A nanobody against an FGGY family carbohydrate kinase

A phenylalanine beside an aspartate, in a helical patch ringed by charged side chains, marked this site on an FGGY family carbohydrate kinase from Gammaproteobacteria. Every structure and effect on binding described here was computed, not measured.

The target sequence, possibly just one domain, was: IKGVAVTGHGNGLYLVDEEGHPVRNGIISTDSRAKEYVERWQRSPEFLTDILPKTMQSIWAGQPVALLAWLKDFEPETLQKARYIFMVKDLIRFYLTGEAFLELTDISGTNLINVRDCKYDDELLAWWELDELRDKLPPIQRS

The starting nanobody was: DVQLQASGGGSVQAGGSLRLSCVASQNILNIFLMGWYRQVPGSQRERVALISKEGITYAGSVEGRFTISRDNAKNSIYLQMNNLKPEDSAVYYCRAVKDRTYWGQGTQVTVSS

Predicted structure:
């Protein structure tokens, strides 16, 4: 199958190893485990001045940015094993096609990219303290 | 800003014990999570133990041997390290997460065979 386009809710978090096997169960977008990260980030003065202009959106606990921060602290071994970080549609597309990429409109809602530039932003990832995961984030493609 | 002062490192024979202390410059009731990490030269820091309102978690390699604890009155956390092994040798760092991550200066732990 070539050129399969997959649409739907783009949040949640799914991690696979180099061979495409899940390293843990997926985390769904209604998960609230990362709520403390959201609350603390939102109270930071830098969120309004430095982050929001890049992401153009609020933060909430089920977003990949928050779930990855939780995993970094509470399940770091899981992130070490992971080769690719996906949302559900990207995972399905990966299994169907063998290609690892993230679709722009889905990843735009994750707080992981500079929405104004439609690209990963090293300063943004560093502020989230997620810059070490950059190599696990697939290239961004437009559909 | 949160300042963290770690202490209690030292040299010990395998099987021995040490207790690390970390004193925070602010009321630790206002700190989301605190913990201990360790680093050997040339490697990334690895999590050893965390304490937060969600509970306590340990690295698998130290489970059953290390215990993290908190004393709110002294604005401190501790790491009791029992049955130490040579592979536990590292610089140990205290971490606190409030508005962002803060690190203390390290304290060296050396375990000889």
């Amino acid at each position: 199958i070539k050129g399969v386009a997959v649409t739907g809710h783009g949040n949640g978090l799914y991690l696979v190893d180099e061979e495409g096997h899940p390293v843990r169960n997926g985390i769904i977008s209604t998960d609230s485990r990362a709520k403390e990260y959201v609350e603390r980030w939102q109270r930071s003065p830098e969120f309004l001045t430095d982050i929001l202009p890049k992401t153009m959106q609020s933060i909430w606990a089920g977003q990949p940015v928050a779930l990855l921060a939780w995993l970094k602290d509470f399940e770091p071994e899981t992130l070490q094993k992971a080769r690719y970080i996906f949302m559900v549609k990207d995972l399905i597309r990966f299994y169907l096609t063998g290609e690892a990429f993230l679709e722009l409109t889905d990843i735009s809602g994750t707080n992981l990219i500079n929405v104004r530039d439609c690209k990963y932003d090293d300063e943004l990832l560093a502020w989230w303290e997620l810059d070490e995961l950059r190599d696990k984030l697939p290239p961004i493609q437009r559909s | 800003d949160v300042q963290l002062q770690a202490s209690g490192g030292g040299s010990v024979q395998a099987g021995g014990s040490l207790r690390l202390s970390c004193v925070a410059s602010q009321n630790i009731l206002n700190i989301f999570l605190m913990g201990w990490y360790r680093q050997v030269p040339g490697s990334q820091r690895e999590r050893v133990a965390l304490i937060s309102k969600e509970g306590i978690t340990y690295a698998g390699s130290v489970e059953g041997r290390f215990t993290i604890s908190r004393d709110n009155a002294k604005n401190s956390i501790y790491l009791q390290m029992n049955n130490l092994k040579p592979e536990d040798s590292a610089v140990y760092y205290c971490r606190a997460v409030k508005d962002r991550t803060y690190w203390g200066q390290g304290t060296q732990v050396t375990v000889s065979s």

Numbering ran sequentially along each chain, without an antibody scheme. Initially, the binder's Phe32 lay against target Glu36, Tyr37 and Arg40, its Leu50 against Asp73 and Phe74, and its Thr57 against Phe74. Binder Arg95 and framework Arg47 formed salt bridges with Asp73 and Glu77, respectively, and Thr101 hydrogen-bonded to target Glu129. Each mutant was compared with the template, the best design up to that point.

R95S/T101G was expected to weaken binding greatly, and gave no reliable pose. These CDR3 replacements removed the charge paired with target Asp73 and the hydroxyl available to Glu129. Either loss could have been responsible.

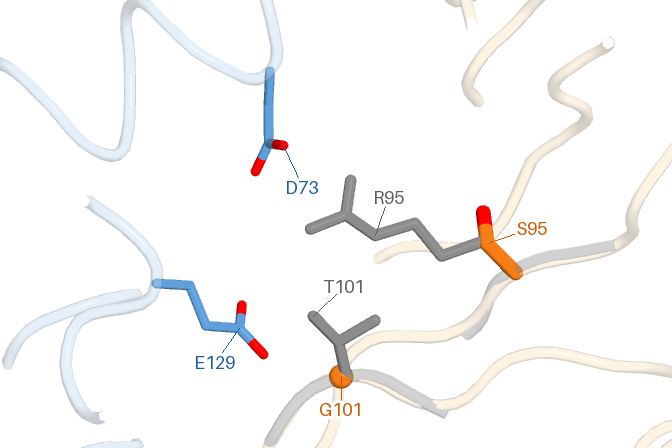
R95S/T101G laid onto the earlier pose near Asp73 and Glu129, with old side chains gray, new ones orange and target residues blue. Dashes in these pictures mark polar contacts in a single prediction; the text goes by what most predictions agree on, which may be fewer bonds.

For T57F/K98R, predicted affinity fell far below the template's, with no convincing placement. Thr57 in CDR2 had rested on target Phe74, while Lys98 in CDR3 only grazed Arg40. A phenyl ring may have crowded Phe74, but the replacements were not separated.

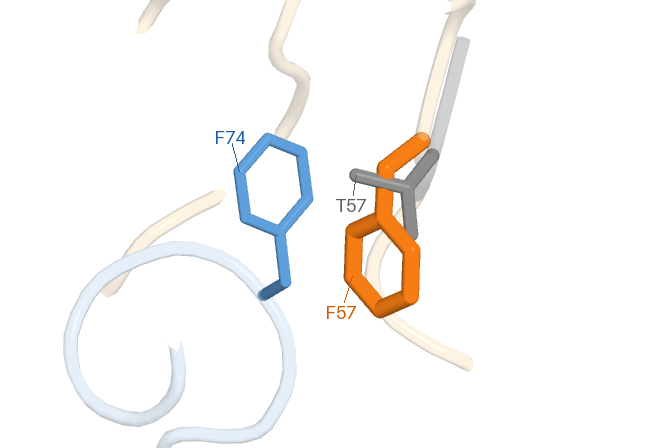
T57F beside target Phe74.

As a result of D99T, modelled affinity rose, and this mutant became the template. Asp99 in CDR3 had hardly reached target Arg40, whereas threonine hydrogen-bonded to it through the backbone and lay against Ser44. Binder Arg47 also gained a bond to the Phe74 backbone. A neutral residue perhaps let the loop settle closer.

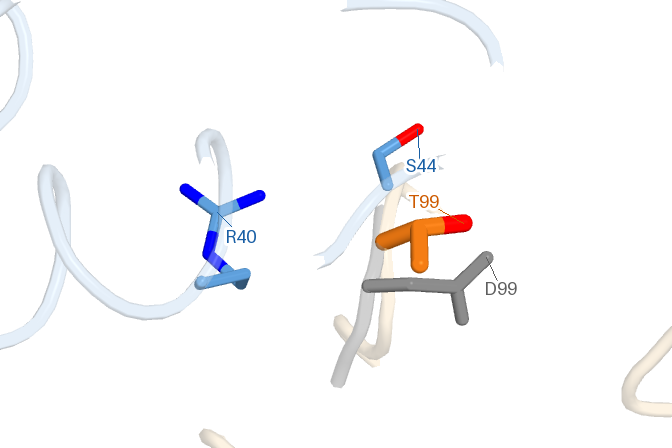
D99T with target Arg40 and Ser44.

The prediction for L50F was sharply down, without a dependable pose. Leu50 in CDR2 had fitted against target Asp73, and I suspect there was no room for a rigid aromatic ring.

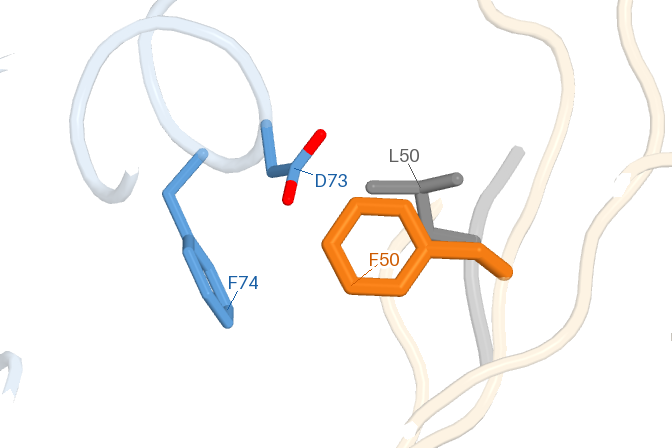
L50F with target Asp73 and Phe74.

S52T/G55Q was expected to improve binding, and both CDR2 replacements were kept. Ser52 had only brushed target Phe74, and Gly55 had no steady partner. Now Thr52 hydrogen-bonded to Glu36, while Gln55, whose amide can both donate and accept, bonded to target Glu36, Trp70 and the Arg33 backbone and leaned on Phe74. Binder Glu54 gained a salt bridge to Lys35 and a backbone bond to Glu36, and the backbone bond to Arg40 passed from Thr99 to Lys98.

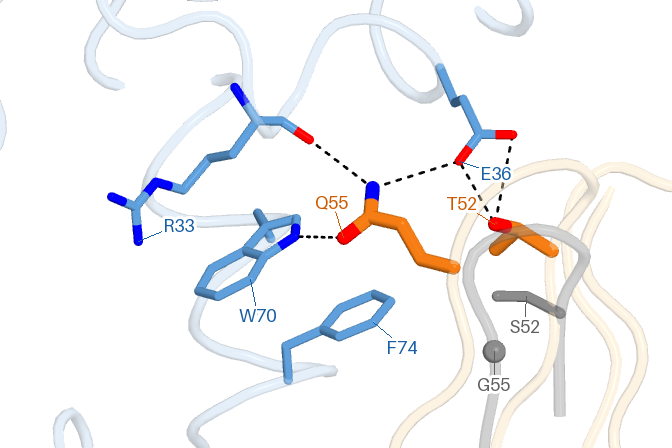
S52T/G55Q with target Arg33, Glu36, Trp70 and Phe74.

With L33H/K53Q, computed affinity declined steeply. In CDR1, His33 hydrogen-bonded to target Asp73 where leucine had packed, and in CDR2, Gln53 kept the lysine's backbone bond to Glu36. However, binder Thr101 lost its bonds to Glu129 and Arg47 left Pro76, suggesting a shift that the new bond could not repay.

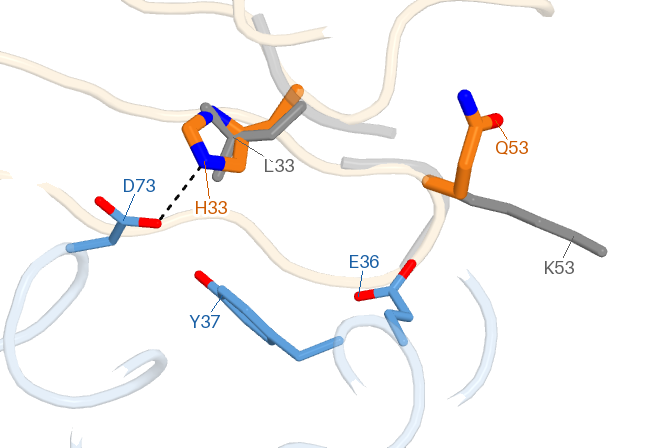
L33H/K53Q with target Glu36, Tyr37 and Asp73.

F32V/K98W cost a great deal of predicted affinity and left no credible pose. Phe32 in CDR1 had spanned target Glu36, Tyr37 and Arg40, a surface valine would struggle to cover. Tryptophan might equally have disturbed Lys98's backbone bond to Arg40.

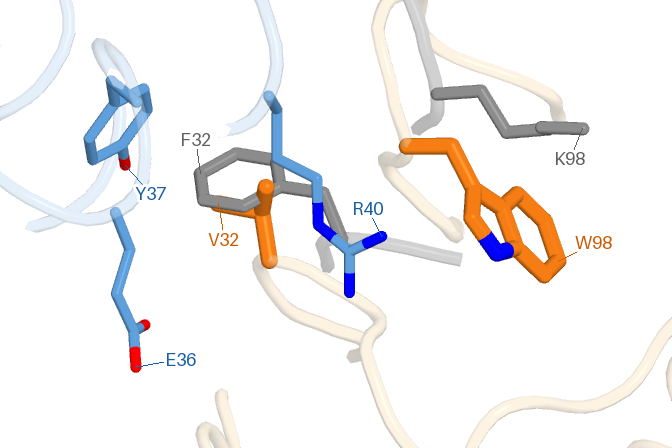
F32V/K98W with target Glu36, Tyr37 and Arg40.

F32D also registered a predicted drop, though a smaller one. Aspartate formed salt bridges with target Arg40 and Arg43, but the ring's packing disappeared, as did the bonds from binder Thr52 and Glu54 to Glu36. Exposed charge pairs were apparently a poor substitute for a broad nonpolar face.

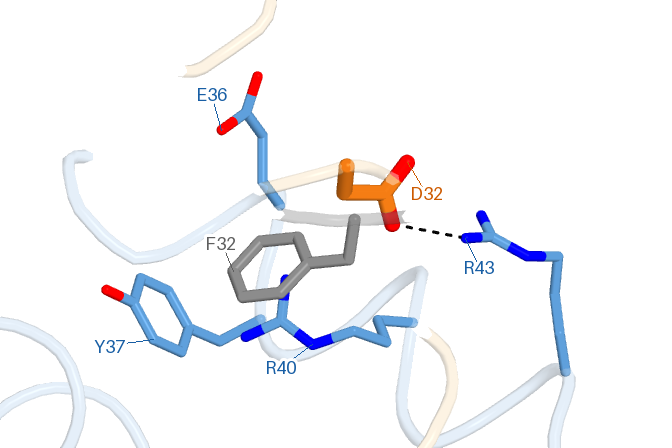
F32D with target Glu36, Tyr37, Arg40 and Arg43.

Q55H was expected to weaken binding. Histidine merely skimmed target Glu36 and Phe74, giving up all of glutamine's hydrogen bonds, and binder Glu54 lost hold of Glu36. The stiffer imidazole probably could not reach the same partners.

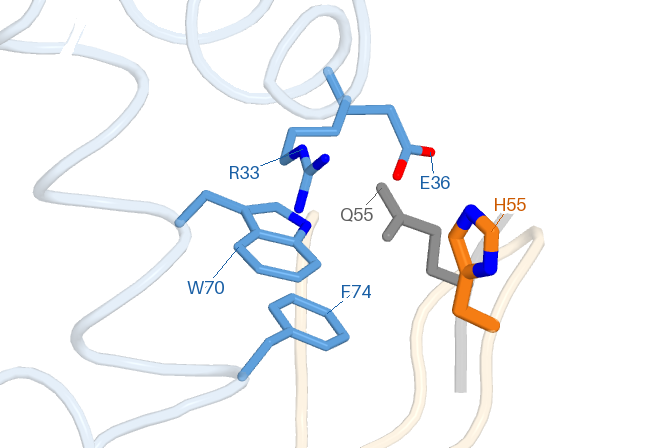
Q55H with target Arg33, Glu36, Trp70 and Phe74.

For T52S/T57V, modelled affinity fell below the template's. Val57 sat on target Phe74 as threonine had, but Ser52 lost the bond to Glu36, and binder Glu54 let go of Lys35 and Glu36. Thr52's methyl may have steadied CDR2, although an effect of valine could not be excluded.

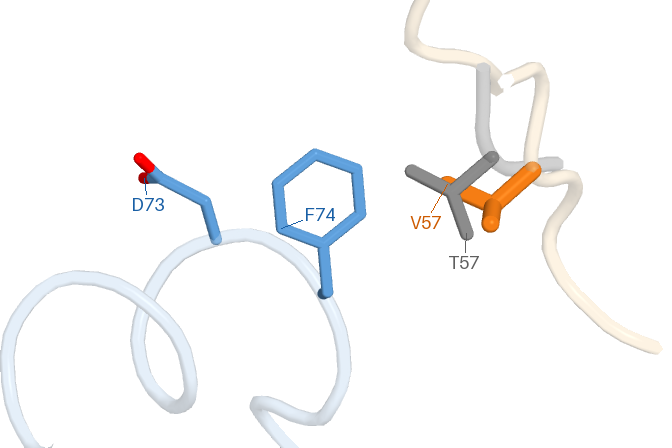
T57V with target Asp73 and Phe74.

As a result of R100K, predicted affinity was neither gained nor lost, and the arginine stayed. Both cationic side chains at this CDR3 position scarcely met target Glu129, so little seemed at stake.

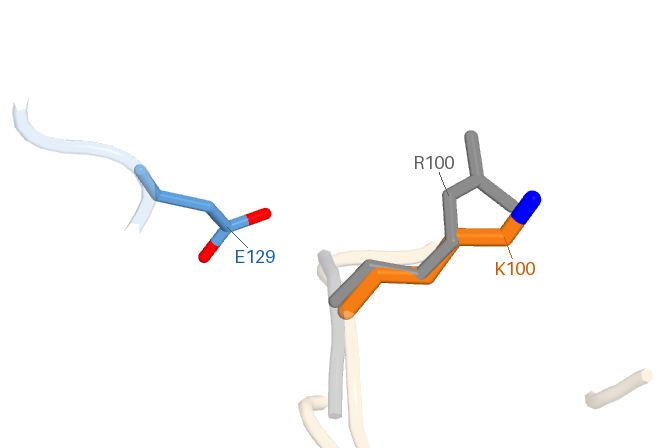
R100K near target Glu129.

The prediction for T99N was essentially flat, and threonine was retained. Asparagine traded packing on target Ser44 for a backbone bond to Arg40. Since both residues served about equally, shedding aspartate's charge may have been what mattered earlier.

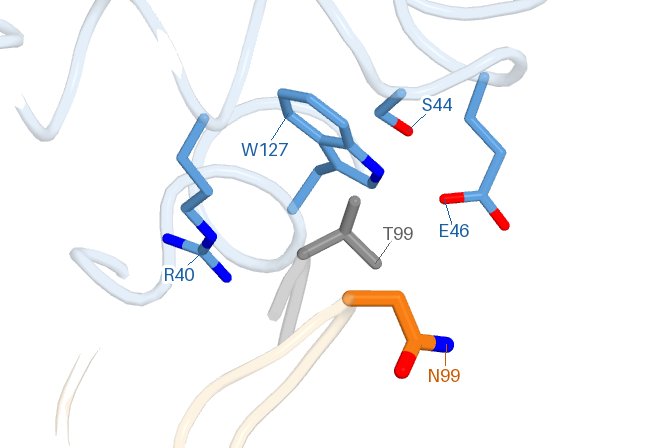
T99N with target Arg40, Ser44, Glu46 and Trp127.

L50K/T99S was expected to weaken binding severely, and yielded no trustworthy pose. Leu50 had lain against target Asp73, and Thr99 against Ser44. Lysine might seem a natural partner for aspartate, but this result and L50F together hinted at a snug, leucine-sized space. Serine's share remained unknown.

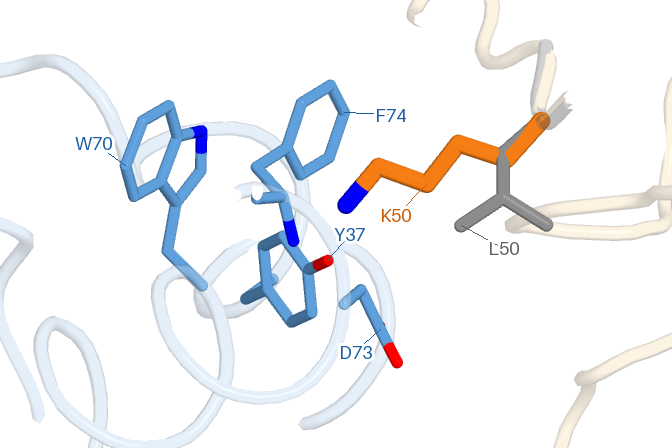
L50K laid onto the earlier pose near target Tyr37, Trp70, Asp73 and Phe74.

With I56P, computed affinity declined. Ile56 in CDR2 had made only glancing contact with target Phe74, and proline made no steady contact. Yet binder Thr52 and Glu54 lost their bonds to Glu36, so proline's constrained backbone probably reshaped the loop.

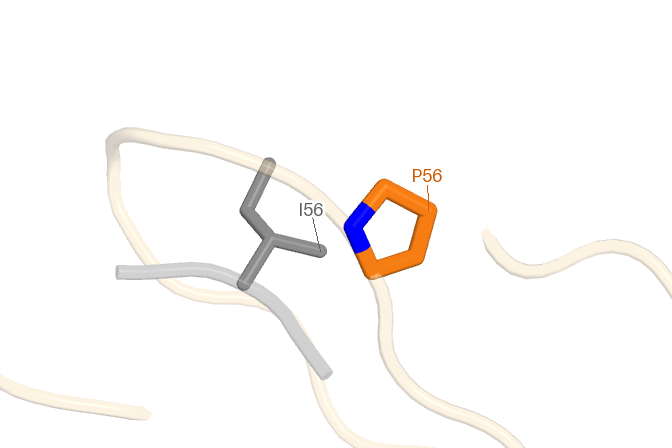
I56P, with no target residue close enough to be drawn.

V97W brought a gain in predicted affinity and became the template. Val97 in CDR3 had barely reached target Arg40 and Glu129, whereas the indole packed against Tyr37, Arg40 and Trp41. Binder Asn30 gained a backbone bond to Arg40, and Leu33 met Phe74. Thr52 and Glu54 lost their bonds to Glu36 here too, but filling the aromatic patch apparently outweighed that.

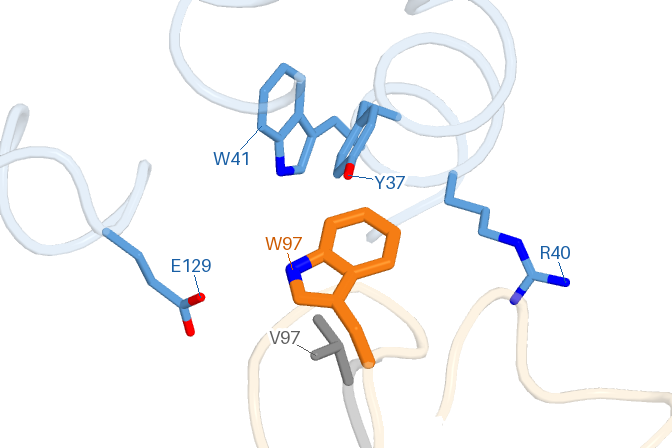
V97W with target Tyr37, Arg40, Trp41 and Glu129.

The prediction for T101S was about level, and threonine remained. Serine preserved both the backbone and side-chain hydrogen bonds to target Glu129, suggesting that the methyl group was dispensable.

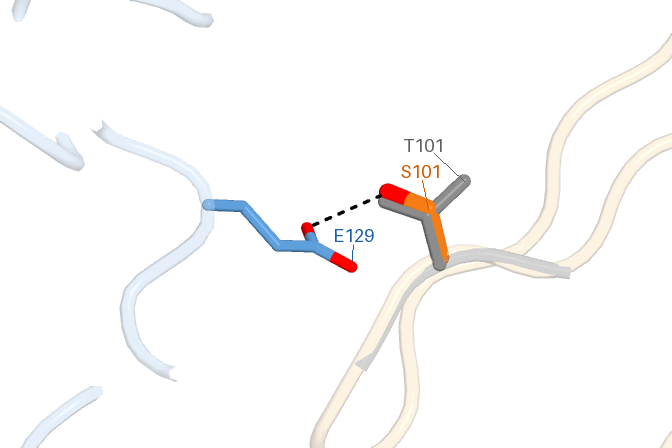
T101S with target Glu129.

The best design overall carried S52T/G55Q/V97W/D99T. It was predicted to bind far better than the start, with a confidently modelled interface.

Its sequence was: DVQLQASGGGSVQAGGSLRLSCVASQNILNIFLMGWYRQVPGSQRERVALITKEQITYAGSVEGRFTISRDNAKNSIYLQMNNLKPEDSAVYYCRAWKTRTYWGQGTQVTVSS

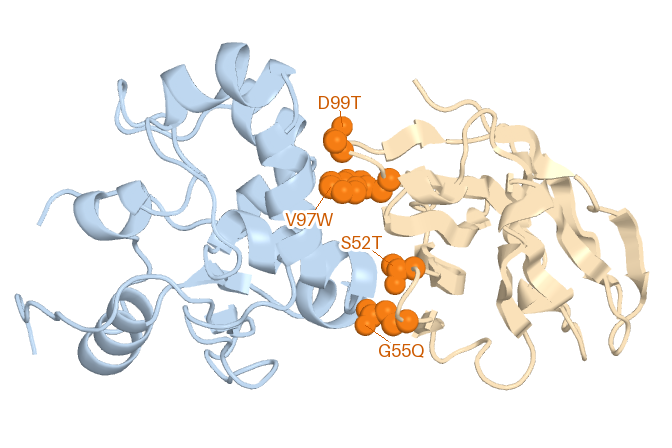
The final complex, with the target pale blue, the binder pale orange and side chains that differ from the start as orange spheres.

The predictions favored aromatic side chains at binder positions 32 and 97, covering target Tyr37 and Arg40, with Trp97 also reaching Trp41. Around target Asp73 and Phe74 they favored the moderate bulk of Leu33, Leu50, Thr52, Gln55 and Thr57. Thr52 and Gln55 ended up packing on Phe74, so their earlier hydrogen bonds were not essential. Binder Arg95 and Arg47 supplied positive charges for Asp73 and Glu77, though neither was tested alone. Threonine or serine at 101 suited Glu129, neutral threonine or asparagine served at 99, and either arginine or lysine at 100.

The models argued against phenylalanine and possibly lysine at 50, histidine at 55, proline at 56, and trading the ring at 32 for a charge. Despite its many charged residues, this site seemed to reward well-fitted packing more than added salt bridges.